Q: What is the target, and where does the binder sit?

A: It is a sugar ABC transporter permease from Nostoc, possibly just one domain. The binder, a nanobody, is modelled against a mostly helical surface with adjoining strand and loop residues.

Q: Here are the sequences, each numbered sequentially rather than by an antibody scheme.

Target: MASTSNVQITIALQEPGLDDDELQDQTQRLLQQMLELDEVEDASLYREAEAPEGSKSLTGLAVGWLTTQVNAKNIKALMGFLGDRLGNKTIELEIESNGKKLKVKASSRQELEAAIEAAQKFVAG

Starting binder: QVQLQESGGGLVQPGGSLRLSCAASGSLANANVYGWYRQPPGKQREWVATIKRSGTAFYADSVKGRFAISRDNAKNTVYLQMNDLKPEDTAVYYCNALKGDDFSWGQGTQVTVSS

Folding the sequences together gives this model.
């Protein structure tokens, strides 16, 4: 049995010009788009209200979060999808693999491409 | 006019069941993905469930085991079977469709779970 490790990725959208309703709509749209992808094993909205970081679960931050489970082999495809949809937006990613976490922030296509490379090395290592 | 029409909401006691329906018409018929969302009183709209054309379904943790989403592609209708209802399930429930770049909502149906 080949190891088909799933990787958990938490995605936080940060769009200063949007109110909470607009950010929630963008996050819900992204969720539905991700659930349509065959590369995504699961996805859901992430609510910070019960998280250890309760002080950071203000309305604006909580509505911009989602989490997804992706097979490690599909990381490049998922990151390409995110780049195409979110390339000019500020996003934070937290990638958890094998009990280790990598946190990256990207505000441009170039930074997202660098984050993709870091994520691939992280998952491989 | 209205391309997503929800029905089946109402008042129900805790532990009861309801079945919501959403009829899709026009350009939103045969959408790739349909979903159910809900907006509790005074809170932001939250995701409940999503179903792909294939019938593969996904659920929020808060409703897993209690709710079941299904679709009848021949009738262009999406259903949400809600069992073991709790007061915290009280909300306006919205049907949603994603078809290409079209991300559209119904008008909502009220579900109230109260003694």
């Amino acid at each position: 049995m080949a190891s088909t490790s799933n990787v958990q990725i938490t995605i936080a959208l940060q769009e200063p010009g949007l109110d909470d309703d607009e950010l929630q709509d963008q996050t819900q749209r992204l969720l539905q788009q991700m659930l349509e992808l065959d590369e995504v094993e699961d996805a859901s909205l992430y609510r910070e209200a019960e998280a250890p970081e309760g002080s950071k679960s203000l309305t604006g931050l909580a509505v911009g979060w989602l989490t997804t489970q992706v097979n490690a082999k599909n990381i490049k495809a998922l990151m390409g999808f995110l780049g195409d949809r979110l390339g000019n937006k500020t996003i934070e990613l937290e990638i958890e693999s094998n009990g280790k976490k990598l946190k990256v922030k990207a505000s441009s296509r170039q930074e997202l491409e660098a984050a993709i490379e870091a994520a691939q090395k992280f998952v491989a290592g | 006019q209205v391309q997503l029409q929800e029905s089946g909401g109402g008042l129900v006691q805790p532990g009861g069941s309801l079945r919501l329906s959403c009829a899709a018409s026009g350009s939103l018929a045969n959408a790739n993905v349909y979903g159910w969302y809900r907006q509790p009183p005074g809170k932001q709209r939250e995701w409940v469930a999503t179903i792909k054309r294939s019938g593969t379904a996904f659920y929020a943790d808060s409703v897993k085991g209690r709710f079941a989403i299904s679709r009848d592609n021949a009738k262009n209708t999406v259903y949400l079977q809600m069992n073991d209802l709790k007061p915290e399930d009280t909300a306006v429930y919205y049907c949603n469709a994603l078809k290409g770049d079209d991300f559209s909502w119904g008008q909502g149906t009220q579900v109230t779970v109260s003694s």

How is a change judged?

A: Each trial is compared with the template, the best design so far. Structures and binding outcomes alike are a model's predictions, not measurements.

Q: The first trial pairs F58L in CDR2 with F103V in CDR3. Binder F58 rests on target L35 and D42, and F103 on target Q28, R29 and Q32. Which binds more strongly, variant or template?

A: The template is predicted to, by far. The variant cannot be placed reliably. Smaller side chains may lose the rings' packing, but neither change can be blamed alone.

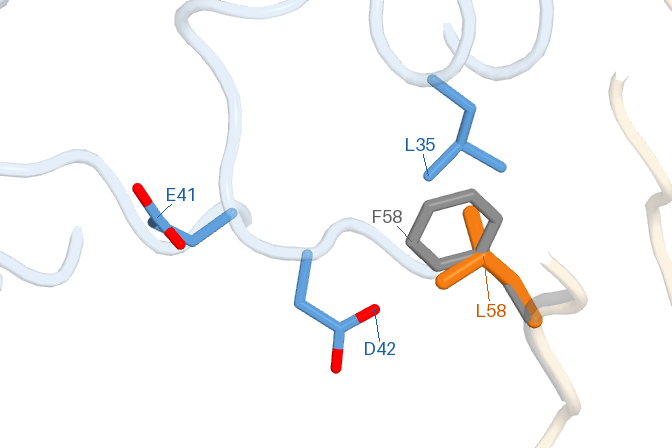
F58L overlaid on the earlier pose near target L35, E41 and D42, with the old side chain gray, the new one orange and target residues blue. Dashes in these pictures mark polar contacts in a single prediction; only those that persist from model to model count as bonds in the text.

Q: Is the binder improved by F103E, which replaces the ring against target Q28, R29 and Q32 with an acid?

A: It appears not; predicted binding worsens greatly, and no dependable pose emerges. This template may need the ring's packing to stay seated.

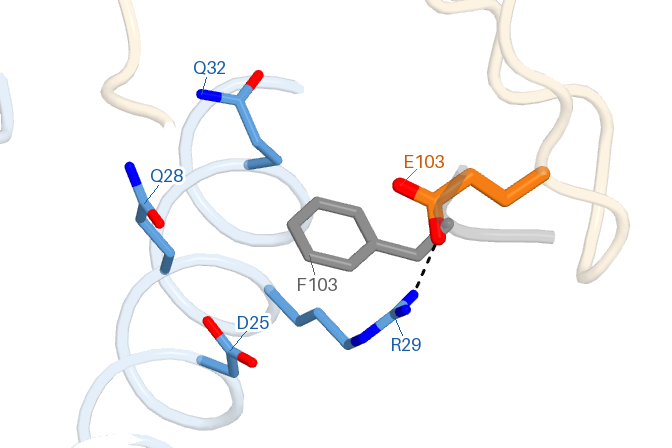
F103E with target D25, Q28, R29 and Q32.

Q: Binder K52 in CDR2 touches target E36 and forms a salt bridge with D38. Is K52R affinity-enhancing, affinity-reducing or neutral?

A: Affinity-enhancing, in the prediction. Arginine hydrogen-bonds to the target backbone at L35, L37 and V40, where its broad guanidinium group probably suits carbonyls exposed at the helix end. Elsewhere, binder Y37 and Q44 gain hydrogen bonds to target Q32 and D21 respectively, while binder F103 leaves target Q28. K52R joins the template.

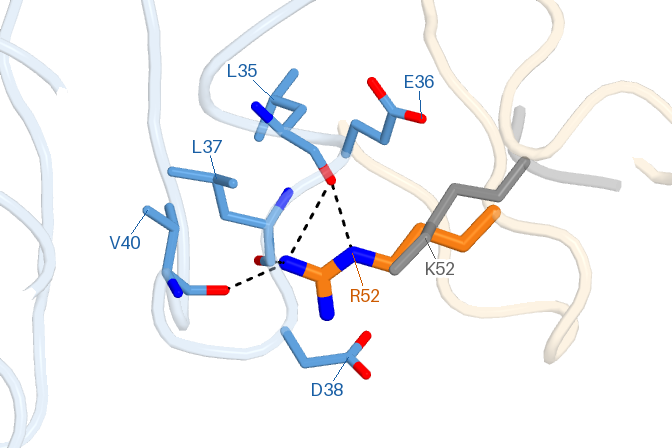
K52R with target L35, E36, L37, D38 and V40.

Q: Binder F103 now lies against target R29 and Q32. What consequence does F103E have on this template?

A: Predicted binding becomes stronger, and F103E is kept. The glutamate forms a salt bridge with target R29, and binder D101 gains another with target R85, though binder Y37 loses contacts. Perhaps R52 secures the pose enough for charge pairing to replace the ring. The same change can fare oppositely in different backgrounds.

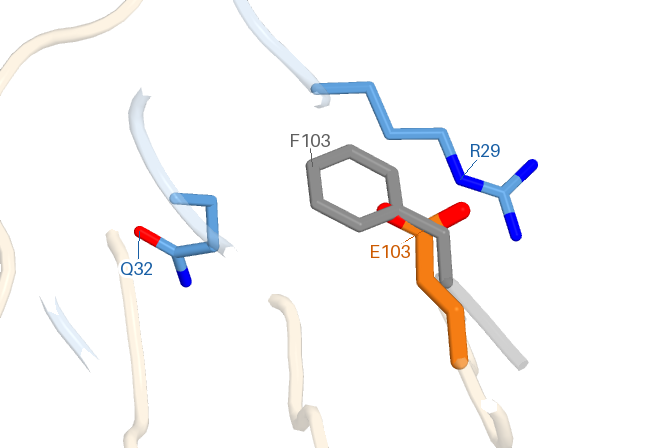
F103E with target R29 and Q32.

Q: Binder R52 holds the target backbone and touches target D38. Does the binder do better with R52Y?

A: No, modelled binding is far worse, with no trustworthy pose. Tyrosine presumably cannot reproduce arginine's hydrogen bonding, and it lacks the positive charge that lysine also offers.

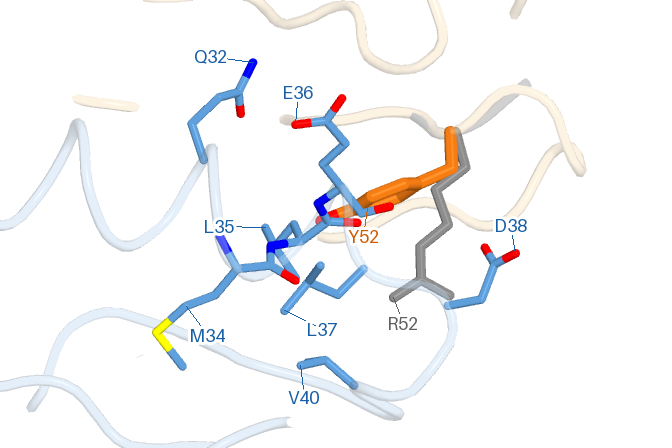
R52Y overlaid on the earlier pose near target L35, L37, D38 and V40.

Q: Binder Y34 in CDR1 grazes target Q32, while F58 covers target L35 and D42. How does Y34A with F58W rank against the template?

A: Far below it in predicted binding, and its placement is uncertain. Tryptophan may be too bulky, or alanine may remove support within the binder; the trial cannot separate these.

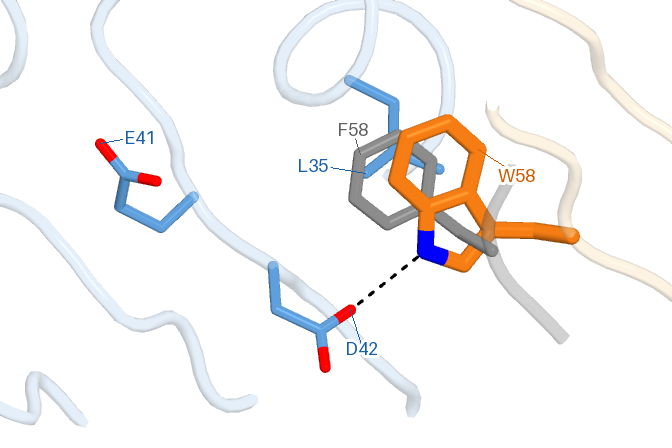
F58W with target L35, E41 and D42.

Q: Binder V33 in CDR1 meets target Q32 and E36, and L98 in CDR3 meets those and target Q33. Do V33I and L98Q together improve the binder?

A: It appears not; computed binding falls sharply. Isoleucine keeps valine's contacts, but glutamine only skims leucine's partners, and the salt bridge to target R85 disappears. Looser packing on the helix is a plausible cause, though isoleucine's bulk could contribute.

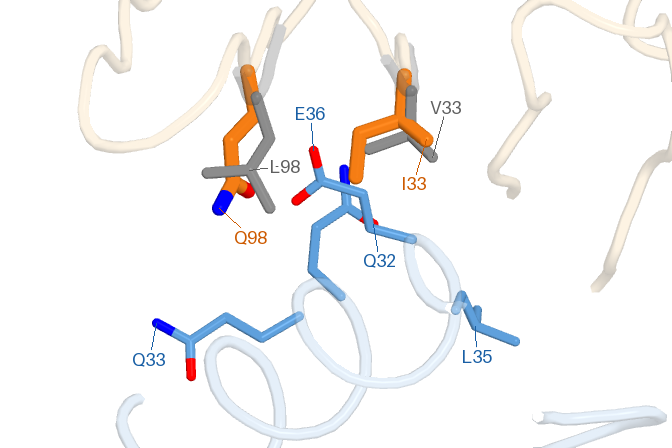
V33I and L98Q with target Q32, Q33, L35 and E36.

Q: Binder R53 in CDR2 has no lasting contact with the target. How would you classify R53K?

A: Neutral, by prediction, so the template keeps R53. Lysine also stays unengaged, and preserving the charge away from the interface probably disturbs little.

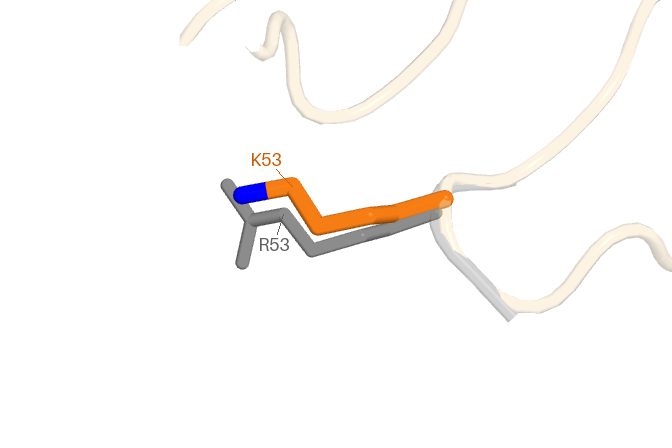
R53K, with no target residue near enough to draw.

Q: Binder N96 in CDR3 hydrogen-bonds to target Q32. What does N96Y do to binding?

A: Predicted binding is about unchanged, and N96 stays. Tyrosine leans on target Q32, and binder Y37 regains contacts there, while binder V33 and T50 lose packing against it. The gains and losses may cancel.

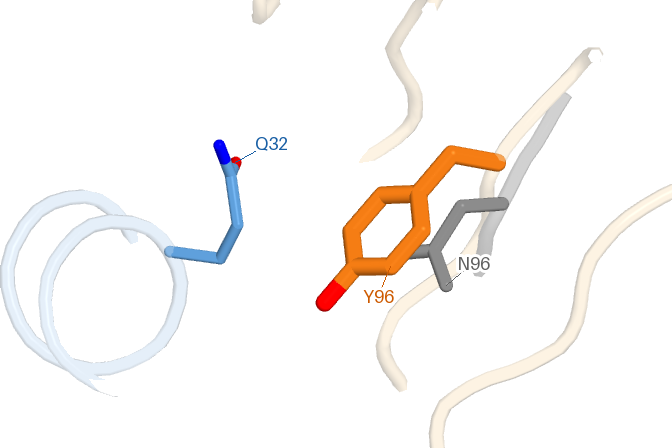
N96Y with target Q32.

Q: Binder F58 touches target L35 and D42, and L98 touches target Q32, Q33 and E36. Is binding better with F58Y plus L98Y?

A: No, it is predicted to be much worse. Binder Y58 gains a hydrogen bond to target D42, but Y98 loses target E36, and binder N32 loses its hydrogen bond there too. The larger side chains may shift the fit, though neither is tested alone.

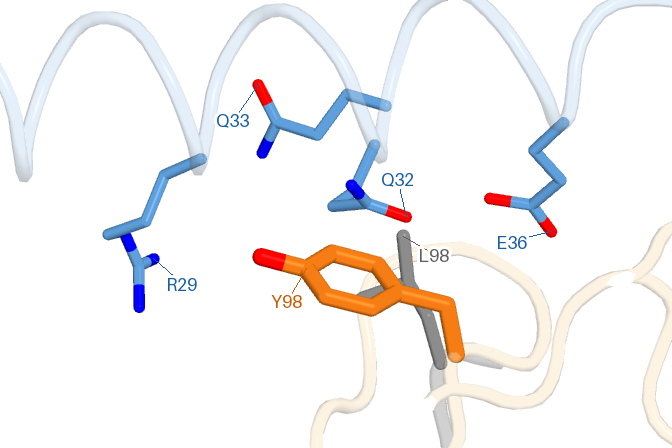
L98Y with target R29, Q32, Q33 and E36.

Q: The backbone of binder G100 in CDR3 hydrogen-bonds to target E36. Which binds more strongly, G100K or the template?

A: The template, according to the model. Lysine only brushes E36, and the backbone bond is gone. Glycine probably permits a loop shape that matters more than an added opposite charge.

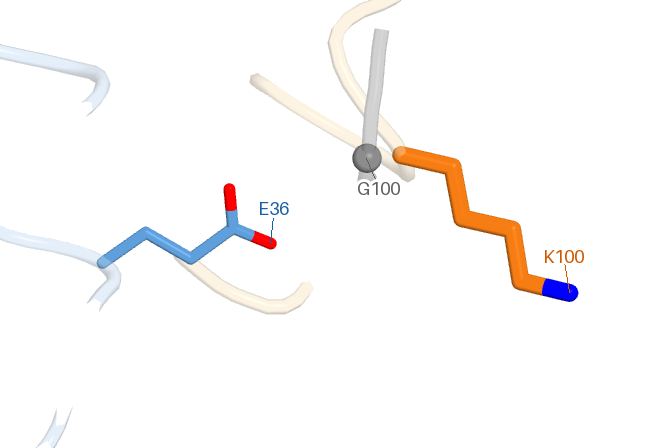
G100K with target E36.

Q: Binder N32 in CDR1 rests against target E36 and hydrogen-bonds to it. Is N32Q an improvement?

A: It appears not; expected binding drops steeply, and the model finds no convincing pose. The amide chemistry is unchanged, so the extra length may be hard to accommodate.

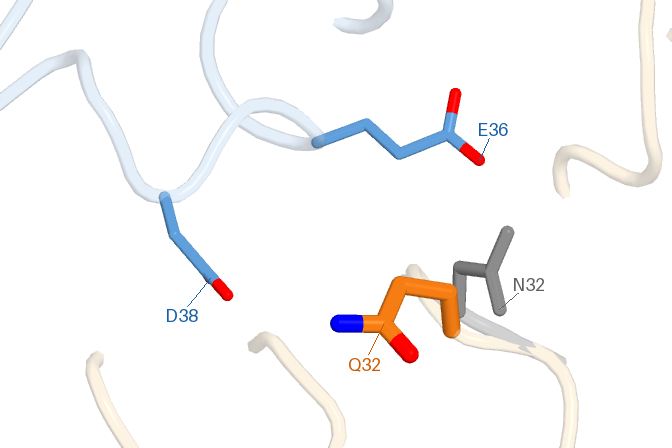
N32Q overlaid on the earlier pose near target E36 and D38.

Q: How would you classify N32D, which turns that same amide beside target E36 into an acid?

A: Affinity-reducing, as modelled. Aspartate still touches E36, but the hydrogen bond gives way to neighbouring negative charges, which likely repel.

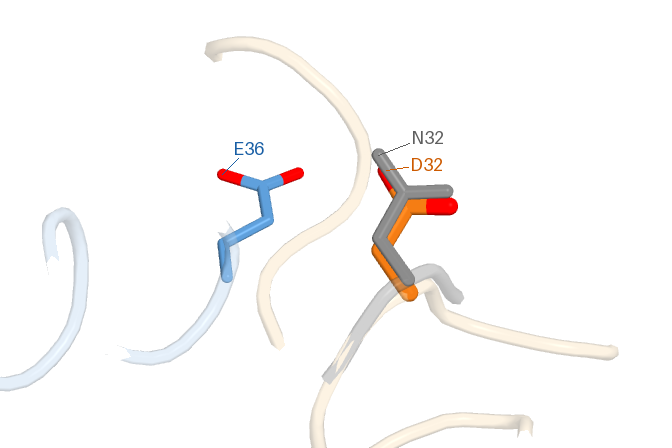
N32D with target E36.

Q: Binder N30 in CDR1 makes no persistent contact, while N32 bonds to target E36. What follows from N30D with N32G?

A: Predicted binding strengthens, and both enter the template. Binder D30 remains unengaged and G32 hardly reaches E36, but binder G100 gains a backbone hydrogen bond to target Q33, and binder Q44 settles against target Q24. Glycine may make room for closer seating, although the credit belongs to the pair.

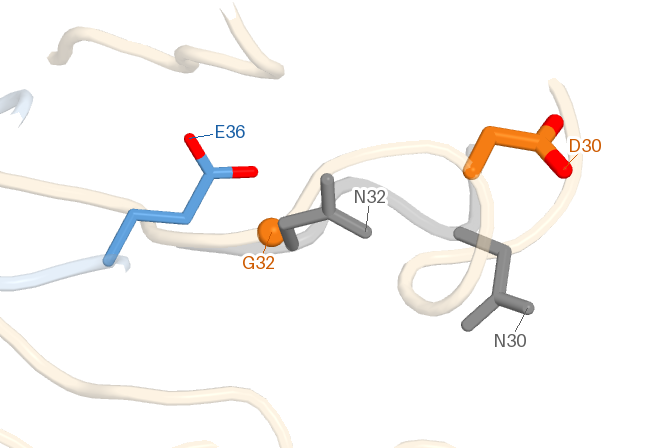
N32G and N30D with target E36.

Q: Binder V33 sits against target Q32 and E36. Does V33L bind better?

A: No, far worse in the prediction. Leucine additionally reaches target L35, while the binder's framework W47 loses target L35 and S44 and picks up Q32. The longer side chain seems to disrupt existing packing.

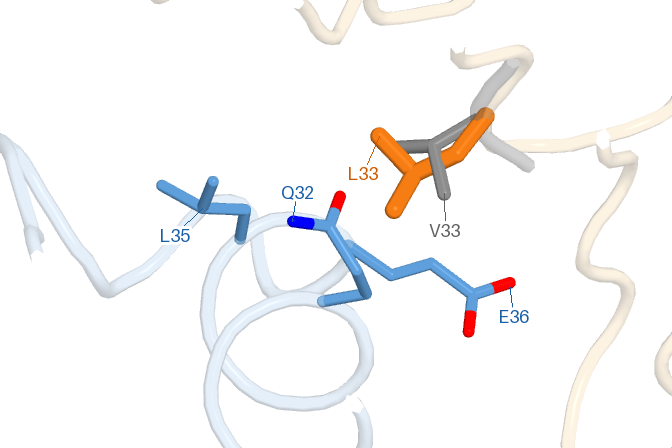
V33L with target Q32, L35 and E36.

Q: Binder Y34 lightly touches target Q32, and L98 lies on target Q32 and Q33. Which binds more strongly, Y34L with L98N or the template?

A: The template is predicted to. Binder L34 makes no stable contact, and N98 trades packing for a hydrogen bond to target R29. Binder N96 also loses its bond to target Q32, and W47 its contact with target L35. Lost packing may outweigh the new bond, but either change could be responsible.

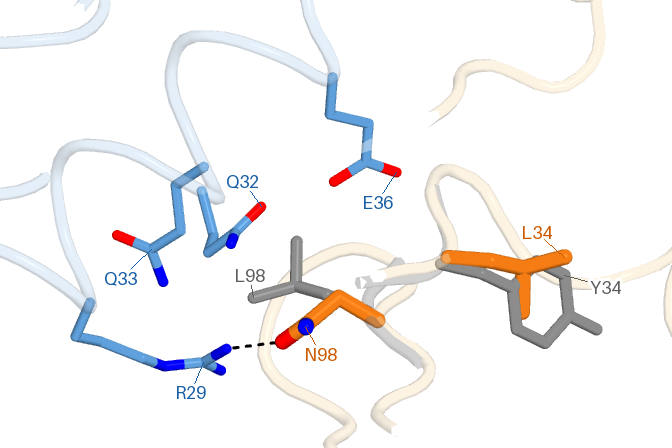
L98N and Y34L with target R29, Q32, Q33 and E36.

Q: Which design is best overall?

A: The one carrying N30D, N32G, K52R and F103E. Its predicted binding is far better than the starting design's, and its interface is modelled with confidence.

Final binder: QVQLQESGGGLVQPGGSLRLSCAASGSLADAGVYGWYRQPPGKQREWVATIRRSGTAFYADSVKGRFAISRDNAKNTVYLQMNDLKPEDTAVYYCNALKGDDESWGQGTQVTVSS

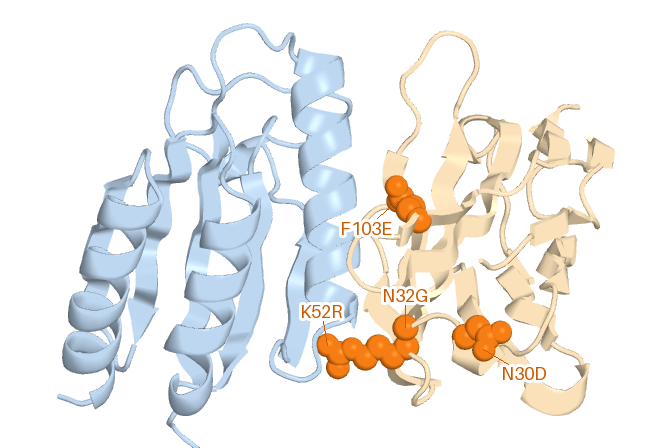
The final complex, with the target pale blue, the binder pale orange and the changed side chains as orange spheres.

Q: What does this target want from a binder?

A: The predictions favor hydrophobic packing surrounded by well-placed polar groups. Binder W47 covers target L31, L35, S44 and L45, with F58 also on target L35. Binder V33 and L98 fit against the helix around target Q32, to which binder T50 and N96 hydrogen-bond. The framework's Q44, R45 and D61 add polar contacts.

They also favor arginine at binder position 52 for the target backbone and, with that present, glutamate at 103 for target R29, alongside D101 for target R85. Glycine suits position 100 and, together with N30D, position 32.

They disfavor glutamine or aspartate at binder position 32, leucine at 33, tyrosine at 52 and lysine at 100. Every replacement of F58 or L98 also fares worse, though always with another change, so keeping them is the cautious choice. A new hydrogen bond need not improve predicted binding when established contacts are lost along the way.